Scientist: How does a small helical protein grip a site where acidic loops lie beside greasy patches and polar helix side chains? The target is an anti-sigma factor antagonist, and the starting design is an 88-residue minibinder.

Target sequence: MALPQLNVHRHDRNTHALLTLAGEIDLTTAPLVRAALTECLRDGIRTVDVDLTAITFCDGSGLNAFLTAYQIAHEAGTTVQLHHPPPPTARVIEITGSGFLLHELHALPRTPAARRVPAASGGAL

Starting binder: MSEEEEDLEERVEAFLRYLRADMKTSVERFKRRKGRPLTKEEIKEYIFDLLFGYLRPLLKSEELAARIIEEEYSDEIEEMAEEVAGLQ

Here is the predicted structure of the unmutated complex.
Amino acid sequence: MALPQLNVHRHDRNTHALLTLAGEIDLTTAPLVRAALTECLRDGIRTVDVDLTAITFCDGSGLNAFLTAYQIAHEAGTTVQLHHPPPPTARVIEITGSGFLLHELHALPRTPAARRVPAASGGAL
Amino acid sequence: MSEEEEDLEERVEAFLRYLRADMKTSVERFKRRKGRPLTKEEIKEYIFDLLFGYLRPLLKSEELAARIIEEEYSDEIEEMAEEVAGLQ
């Protein structure tokens, strides 16, 4: 019996899901990834973390599945975040400006304590 | 042409250049696993979907993303699909 090309494991905790993917994401397996992410969103998950540590191949079809899920989740107020993408996938994420897949922008960045003091001074001149 | 339009064009062209190389492996893998080549139309749909997914968040508009692809990149997508289909 041949080993499965892609394994998807989901572990829920409250409204958080960890998806652990192992194997290869290509045109033939990307539908499995899309289905898993769609199901998380349908199940009311508020935070999806996708662990790619055991992924040995991921092409544009995998990237598309993640981008689509991220956009749908964003519209619903849900976060999707990728962890440990293979180097070629990380490179594509970099050149496309899709870094939001790797970083959650949680609370607004803390504003520096610099306050604008109204400058009432007419500098001389 | 505005500086912002030139920046977008350069990013899309870099993305398509990367995708062209990536797709050679993708179609070879598909053929090996499924025992048939992808059709040219399947390849065109794949390229469109990838570029749409890339442009949609940048432009914050599905309609504008689709229009740009159809008006600015449909010839290149056709050429890419023809080239990739010929590799199978």
């Amino acid at each position: 019996m041949a080993l499965p090309q892609l394994n998807v494991h989901r572990h829920d905790r409250n409204t958080h899901a960890l998806l652990t993917l192992a194997g290869e994401i290509d045109l033939t397996t990307a539908p499995l990834v899309r289905a898993a992410l769609t199901e998380c969103l349908r199940d009311g998950i508020r935070t999806v973390d996708v662990d790619l540590t055991a992924i040995t191949f991921c092409d544009g079809s995998g990237l598309n599945a993640f981008l689509t899920a991220y956009q749908i989740a964003h519209e619903a107020g849900t976060t999707v975040q990728l962890h440990h993408p293979p180097p070629p996938t990380a490179r594509v994420i970099e050149i496309t400006g899709s870094g939001f897949l790797l970083h959650e922008l949680h609370a607004l960045p803390r504003t520096p304590a610099a306050r604008r003091v109204p400058a009432a001074s007419g500098g001389a001149l | 042409m505005s500086e912002e339009e030139e920046d977008l064009e350069e990013r899309v062209e870099a993305f398509l250049r990367y995708l062209r190389a990536d797709m050679k492996t993708s179609v070879e893998r598909f053929k090996r696993r499924k025992g048939r080549p992808l059709t040219k139309e399947e390849i065109k749909e794949y390229i469109f979907d990838l570029l749409f997914g890339y442009l949609r968040p940048l432009l914050k508009s599905e309609e504008l993303a689709a229009r740009i692809i159809e008006e600015e990149y449909s010839d290149e997508i056709e050429e890419m699909a023809e080239e990739v289909a010929g590799l199978q």

Colleague: It has to cover the nonpolar surface while finding partners for the polar groups it buries. The binder's first helix runs past the target's Glu24, Asp26 and Asp59, and its second crosses the target's Gly60, Asn64 and Gln71. All structures and binding outcomes here are computed predictions, not measurements.

Scientist: What does G53N do, in the binder's second helix?

Colleague: It is predicted to stabilize the complex, and this variant becomes the incumbent. Gly53 only grazes the target's Asn64 and Leu67. Asn53 hydrogen-bonds to the target's Asn64 and Thr68 and packs against its Leu67. A short amide probably suits this spot because it fills empty space and pairs with polar neighbours.

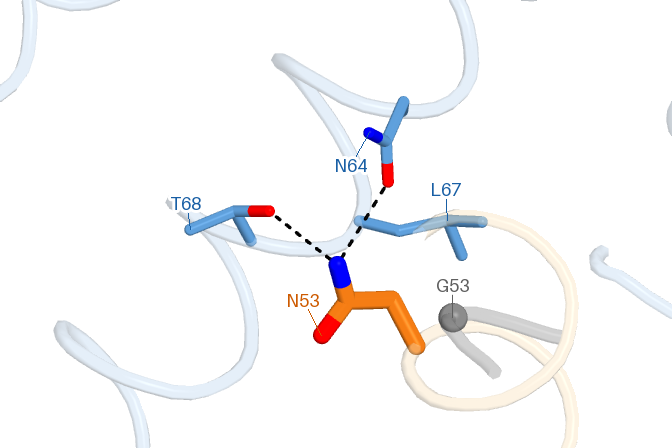
G53N beside the target's Asn64, Leu67 and Thr68, with the old side chain gray, the new one orange and target residues blue. The close-ups each come from a single predicted structure, whose polar contacts are dashed; only those that persist from model to model count as bonds in the text.

Scientist: And S26G, F30L, L50R and Y54L together?

Colleague: They are predicted to be highly damaging, and no reliable bound arrangement emerges. In the incumbent, Ser26 hydrogen-bonds to the target's Asp59, Phe30 covers its Leu27 and Thr28, Leu50 lies on its Gly60, Leu63 and Asn64, and Tyr54 bonds to its Thr96 backbone. Both hydroxyls disappear and a charge replaces a packed leucine, but the blame cannot be divided.

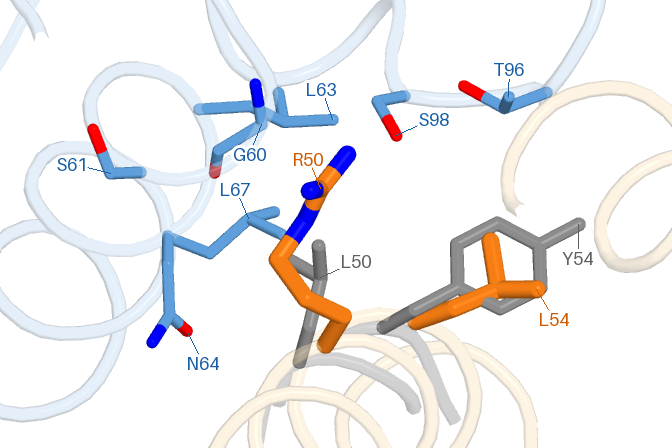
L50R and Y54L, laid onto the earlier design's pose, near the target's Gly60, Leu63, Asn64 and Thr96.

Scientist: How about F15L, K34M, Y46F and L50A?

Colleague: This variant is far less likely to bind, by the model. Leu15 and Met34 still reach the target's Thr96 and Thr28, respectively. Phe46 keeps the tyrosine's packing but cannot hydrogen-bond to the target's Ser61 backbone, while Ala50 hardly reaches the surface. Those losses plausibly outweigh some new packing elsewhere, though neither is isolated.

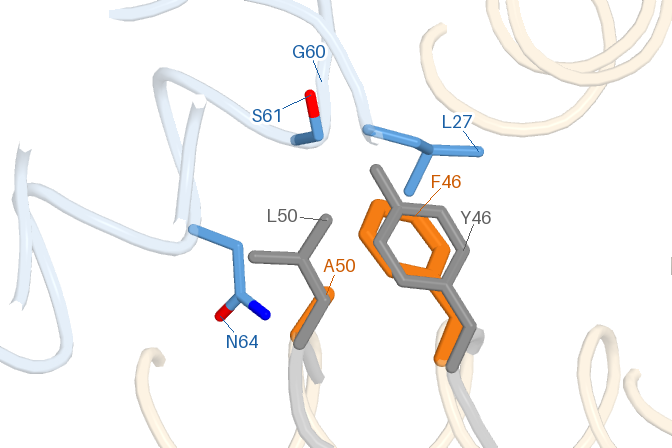
Y46F and L50A, with the old binder laid onto the new pose, by the target's Leu27, Gly60, Ser61 and Asn64.

Scientist: What comes of R29F, Y54F, R56Y and P57R?

Colleague: They are predicted to destabilize the complex severely, leaving its geometry uncertain. The incumbent's Arg29 forms salt bridges with the target's Glu24 and Asp26, which phenylalanine cannot do. The binder also loses the Tyr54 hydroxyl, and changes Arg56 and Pro57, which rest on the target's Gln71 and Phe100. Any of these could contribute.

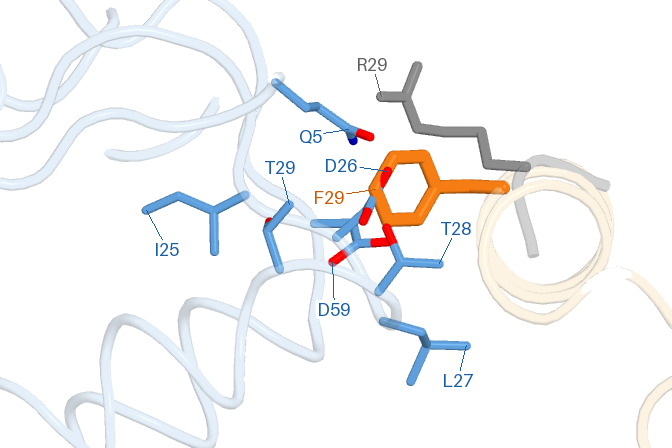
R29F, laid onto the earlier design's pose, near the target's Gln5, Asp26 and Thr28.

Scientist: What about L50Q alone?

Colleague: It is predicted to diminish binding sharply. Gln50 gains a hydrogen bond to the target's Gly60 backbone but gives up the leucine's contact with its Leu63. Nearby, the binder's Tyr46 no longer packs on the target's Gly60, and Asn53 loses its bond to the target's Thr68. A flexible amide seems to fit poorly here, despite the new bond.

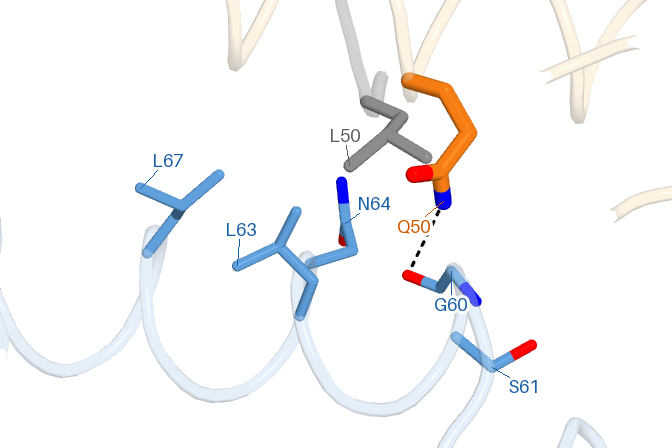
L50Q among the target's Gly60, Leu63, Asn64 and Leu67.

Scientist: And D7E, early in the first helix?

Colleague: It is predicted to be tolerated, with no real change, so the incumbent stays. Neither side chain makes lasting contact with the target, and the charge is the same.

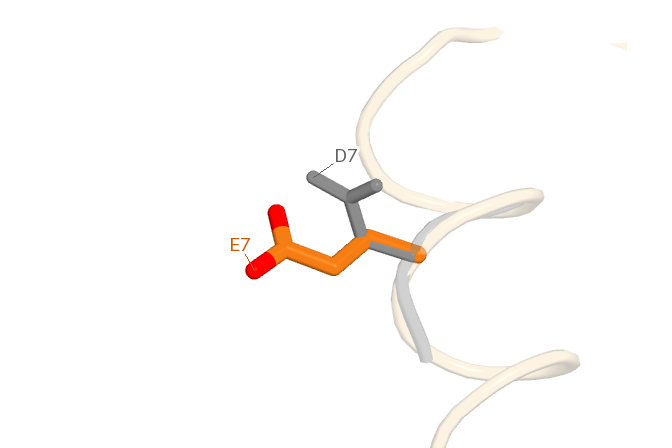
D7E, with no target residue close enough to be drawn.

Scientist: How does Y46Q fare, in the second helix?

Colleague: That edit is expected to hurt. Tyr46 spans the target's Leu27, Gly60 and Ser61 and hydrogen-bonds to the Ser61 backbone. Gln46 retains only the Leu27 contact. The ring presumably supplies both a broad packing face and the reach to place its hydroxyl.

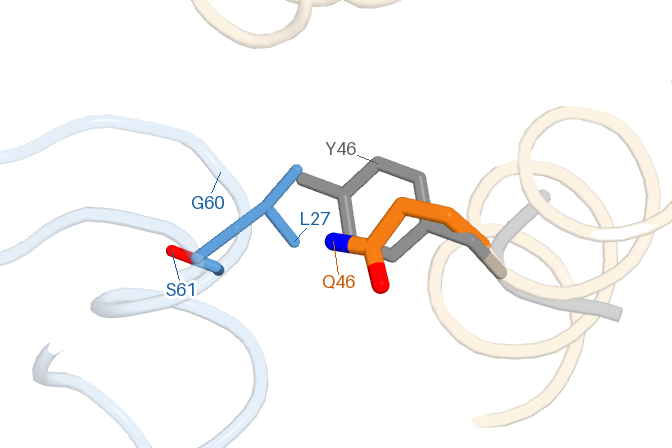
Y46Q beside the target's Leu27, Gly60 and Ser61.

Scientist: What happens with F30W, in the first helix?

Colleague: The variant is less likely to bind, by the model. Trp30 keeps the target's Leu27 and hydrogen-bonds to its Asp59, but leaves its Thr28. The binder's Lys34 also shifts from the target's Thr28 to Leu27, and Thr25 loses the target's Phe57. The larger ring appears to unsettle its neighbours.

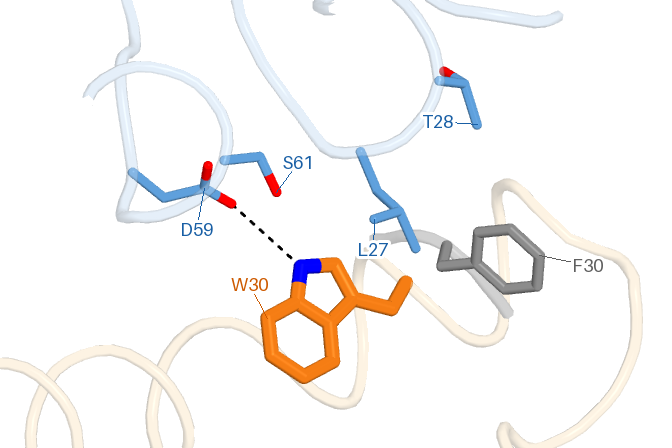
F30W near the target's Leu27, Thr28, Asp59 and Ser61.

Scientist: Take S26A, R33K, L50Q and P57V as a set.

Colleague: The set is predicted to diminish binding. Ala26 trades the serine's bond with the target's Asp59 for packing on its Leu27, and Gln50 again misses its Leu63. Lys33 keeps the arginine's contacts with the target's Gln5 and Thr28 and adds salt bridges to its Glu24 and Asp26. Val57 extends from the target's Phe100 to its Tyr70 and Gln71. These gains may explain why the setback is milder than with L50Q alone.

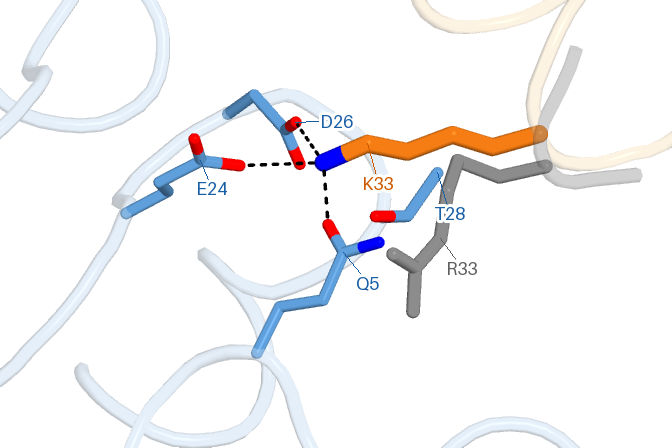
R33K beside the target's Gln5, Glu24, Asp26 and Thr28.

Scientist: What if the edit is L50H?

Colleague: Histidine is predicted to be tolerated, about level with the incumbent, which remains. Like leucine, it packs on the target's Gly60, Leu63 and Asn64. The binder's Tyr46 swaps packing on the target's Gly60 for a backbone hydrogen bond, and Asp49 bonds to the target's Asn64. Given the glutamine result, filling this space appears to matter more than being strictly nonpolar.

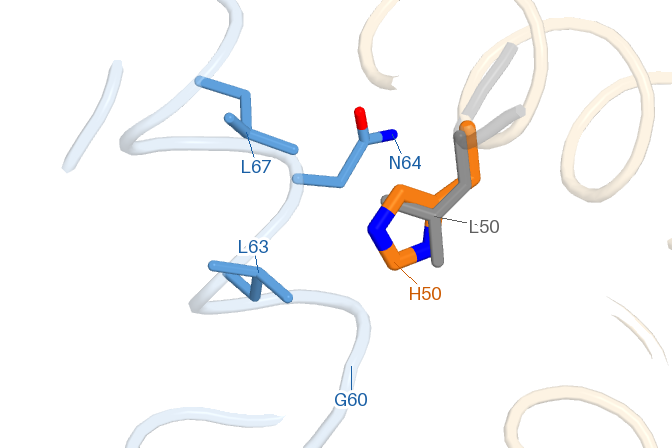
L50H against the target's Gly60, Leu63, Asn64 and Leu67.

Scientist: And R56I, further along that helix?

Colleague: It is expected to neither help nor hurt, and is not carried forward. Ile56 packs on the target's Gln71 as Arg56 does, although the binder's Arg33 loses touch with the target's Thr28. The positive charge at binder position 56 looks dispensable.

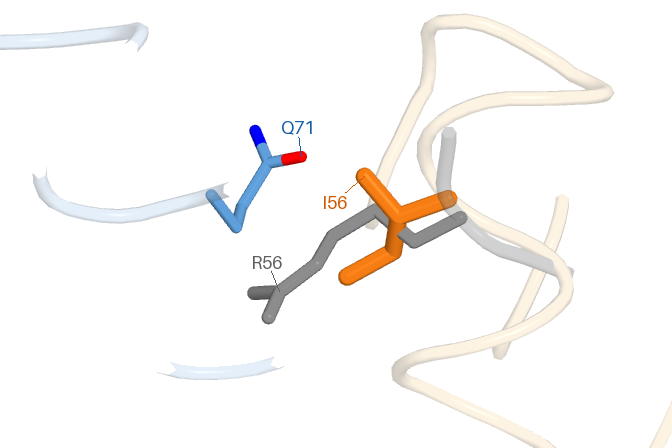
R56I next to the target's Gln71.

Scientist: What does R29N do, in the first helix?

Colleague: It is predicted to destabilize the complex greatly. Arg29 pairs with the target's Glu24 and Asp26 and packs on its Asp26 and Phe57. Asn29 manages only a hydrogen bond to that Asp26. Being short and neutral, it probably sacrifices both charge pairing and surface coverage.

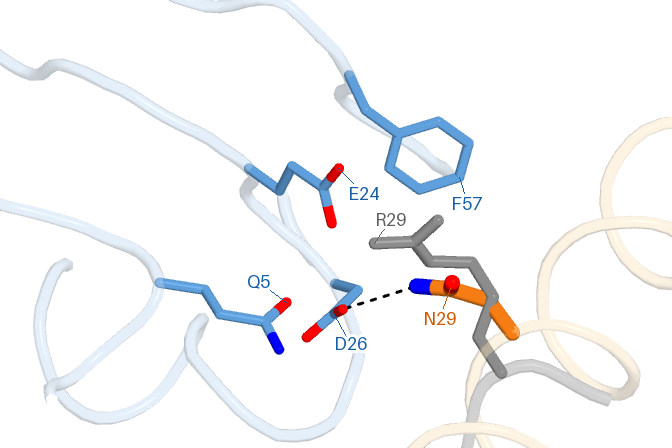
R29N near the target's Gln5, Glu24, Asp26 and Phe57.

Scientist: How do D22S, R33K, L50Q and R56L fare?

Colleague: They are expected to hurt badly, and the model cannot place the binder with confidence. The incumbent's Asp22 sits close to the like-charged Asp59 of the target, but also packs on it and hydrogen-bonds to the target's Gly60 backbone. Serine would ease the repulsion while risking those contacts. With L50Q present, already costly alone, the other edits cannot be judged.

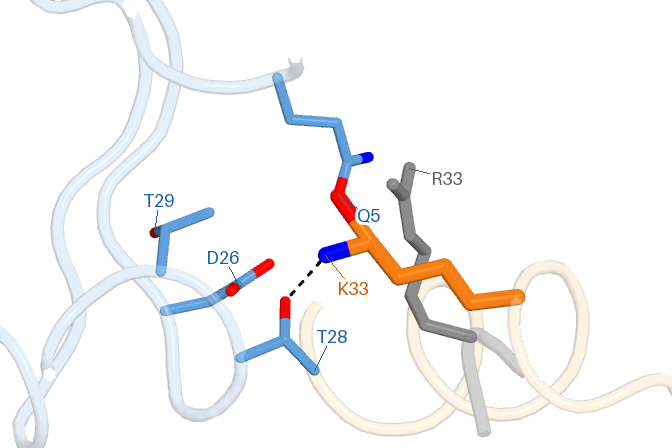
R33K near the target's Gln5, Asp26 and Thr28.

Scientist: What about S26R, R29K, R33E and R56M?

Colleague: Together they are predicted to be very damaging, with no dependable docking. Glu33 would bring negative charge toward the target's acidic loop, Lys29 shortens the side chain that pairs with that loop, and Arg26 puts bulk where serine meets the target's Asp59. These are possible causes only.

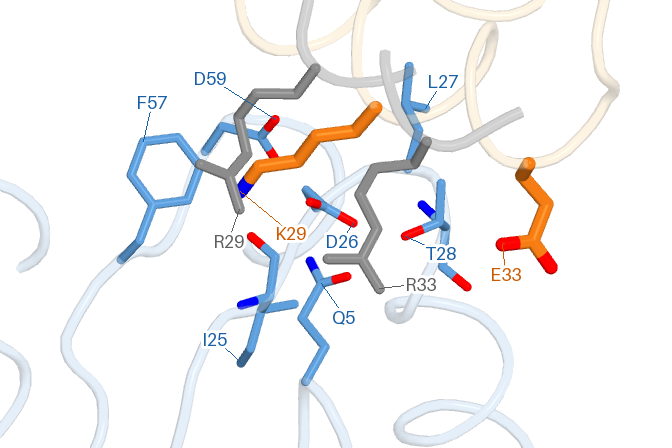
R33E and R29K, laid onto the earlier design's pose, near the target's Gln5, Asp26, Thr28 and Phe57.

Scientist: And R11G, D22R, R29F and L50F?

Colleague: By the model, this variant is much less likely to bind, and its placement is unresolved. Arg11 only brushes the target's Gly97 to begin with. Arg22 might seem a natural partner for the target's Asp59, but it arrives with the loss of the Arg29 salt bridges and a bulkier residue at binder position 50, so its own effect is unknown.

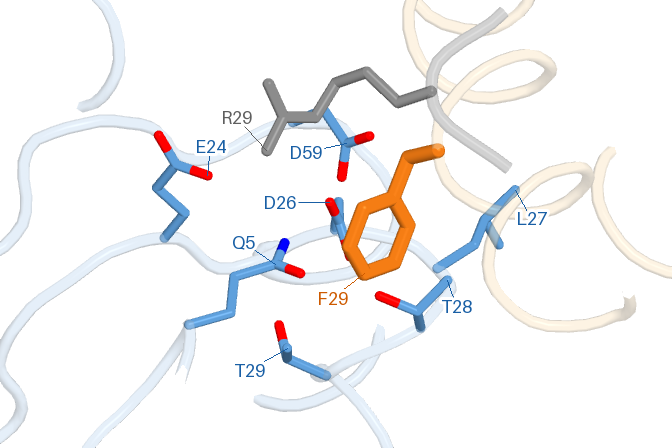
R29F, laid onto the earlier design's pose, by the target's Gln5, Glu24, Asp26 and Asp59.

Scientist: What follows from R11Q, Y46N, D49V and L50N?

Colleague: They are predicted to diminish binding steeply. Asn46 scarcely reaches the target's Leu27, and Asn50 holds only its Asn64, so neither covers its Gly60. Binder positions 11 and 49 make little contact before or after. Shrinking both central side chains is the likeliest cause, in line with the single edits to glutamine.

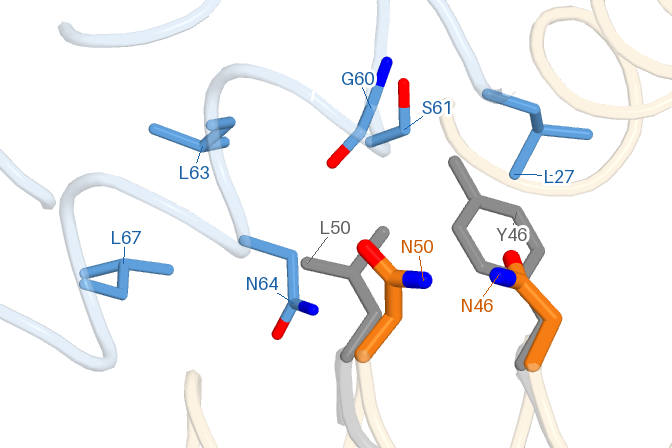
L50N and Y46N facing the target's Leu27, Gly60, Ser61, Leu63 and Asn64.

Scientist: How about E4A, P57V, L59I and E72Q?

Colleague: This combination is predicted to be advantageous and becomes the incumbent. Binder positions 4, 59 and 72 have no persistent target contact either way. Pro57 touches only the target's Phe100, whereas Val57 also packs on its Tyr70 and Gln71. Valine also restores a backbone NH to the helix. That makes it a plausible contributor, but it is never tested alone, and removing negative charge could matter too.

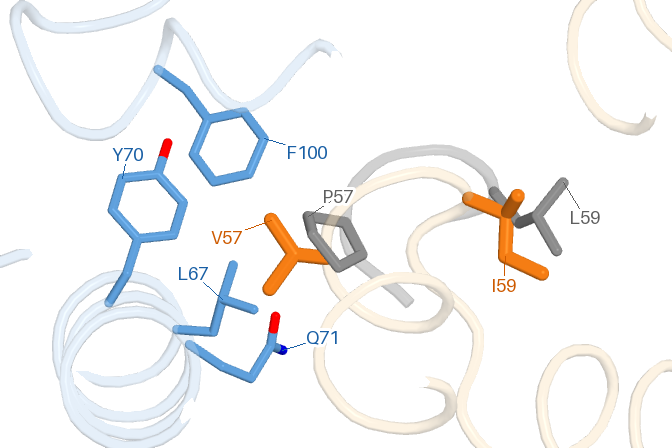
P57V and L59I, with the target's Leu67, Tyr70, Gln71 and Phe100.

Scientist: From there, what do R29I, L50T, Y54I and V57Q do?

Colleague: They are expected to hurt, so the incumbent stands. Ile29 keeps packing on the target's Asp26 and Phe57 but forms no salt bridges. Thr50 loses the target's Gly60, and Ile54 touches its Thr96 without bonding to the backbone. Gln57 still packs on the target's Tyr70 and Phe100 and hydrogen-bonds to its Gln71. That bond, and new ones from the binder's Arg11 and Tyr46 to the target backbone, apparently fail to compensate.

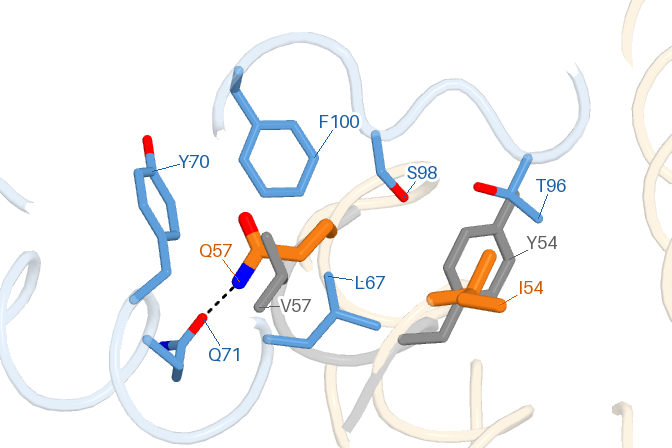
V57Q and Y54I near the target's Tyr70, Gln71, Thr96 and Phe100.

Scientist: Which design comes out best overall?

Colleague: The one carrying G53N plus E4A, P57V, L59I and E72Q. It has a confidently modelled interface and is far more likely to bind than the start, by the model.

Final sequence: MSEAEEDLEERVEAFLRYLRADMKTSVERFKRRKGRPLTKEEIKEYIFDLLFNYLRVLIKSEELAARIIEEQYSDEIEEMAEEVAGLQ

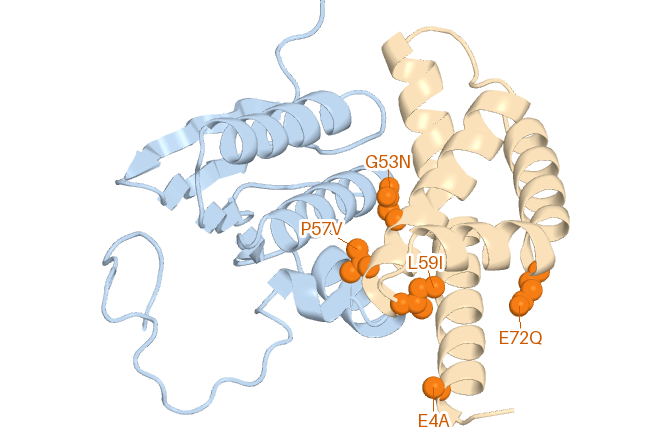
The whole final complex, with the target pale blue, the binder pale orange and side chains that differ from the start as orange spheres.

Scientist: So what does this target want from a binder?

Colleague: On the binder's first helix, the predictions favor a long, positive Arg29 against the target's Glu24, Asp26 and Phe57, and Phe30 over its Leu27 and Thr28. The best design also has Arg33 at the acidic loop, and Asp22 and Ser26 by the target's Asp59, though none is tested singly.

On the second helix, they favor Tyr46 across the target's Gly60 and Ser61, a space-filling leucine or histidine at 50, and Asn53 pairing with the target's Asn64 and Thr68. With less certainty, they support Tyr54 at the target's Thr96 and Val57 against its Tyr70 and Phe100. Binder position 56 accepts arginine or isoleucine.

They argue against a short, neutral residue at binder position 29, tryptophan at 30, and glutamine at 46 or 50. Above all, avoid trading well-fitted packing for a new hydrogen bond, which here repeatedly accompanies weaker predicted binding.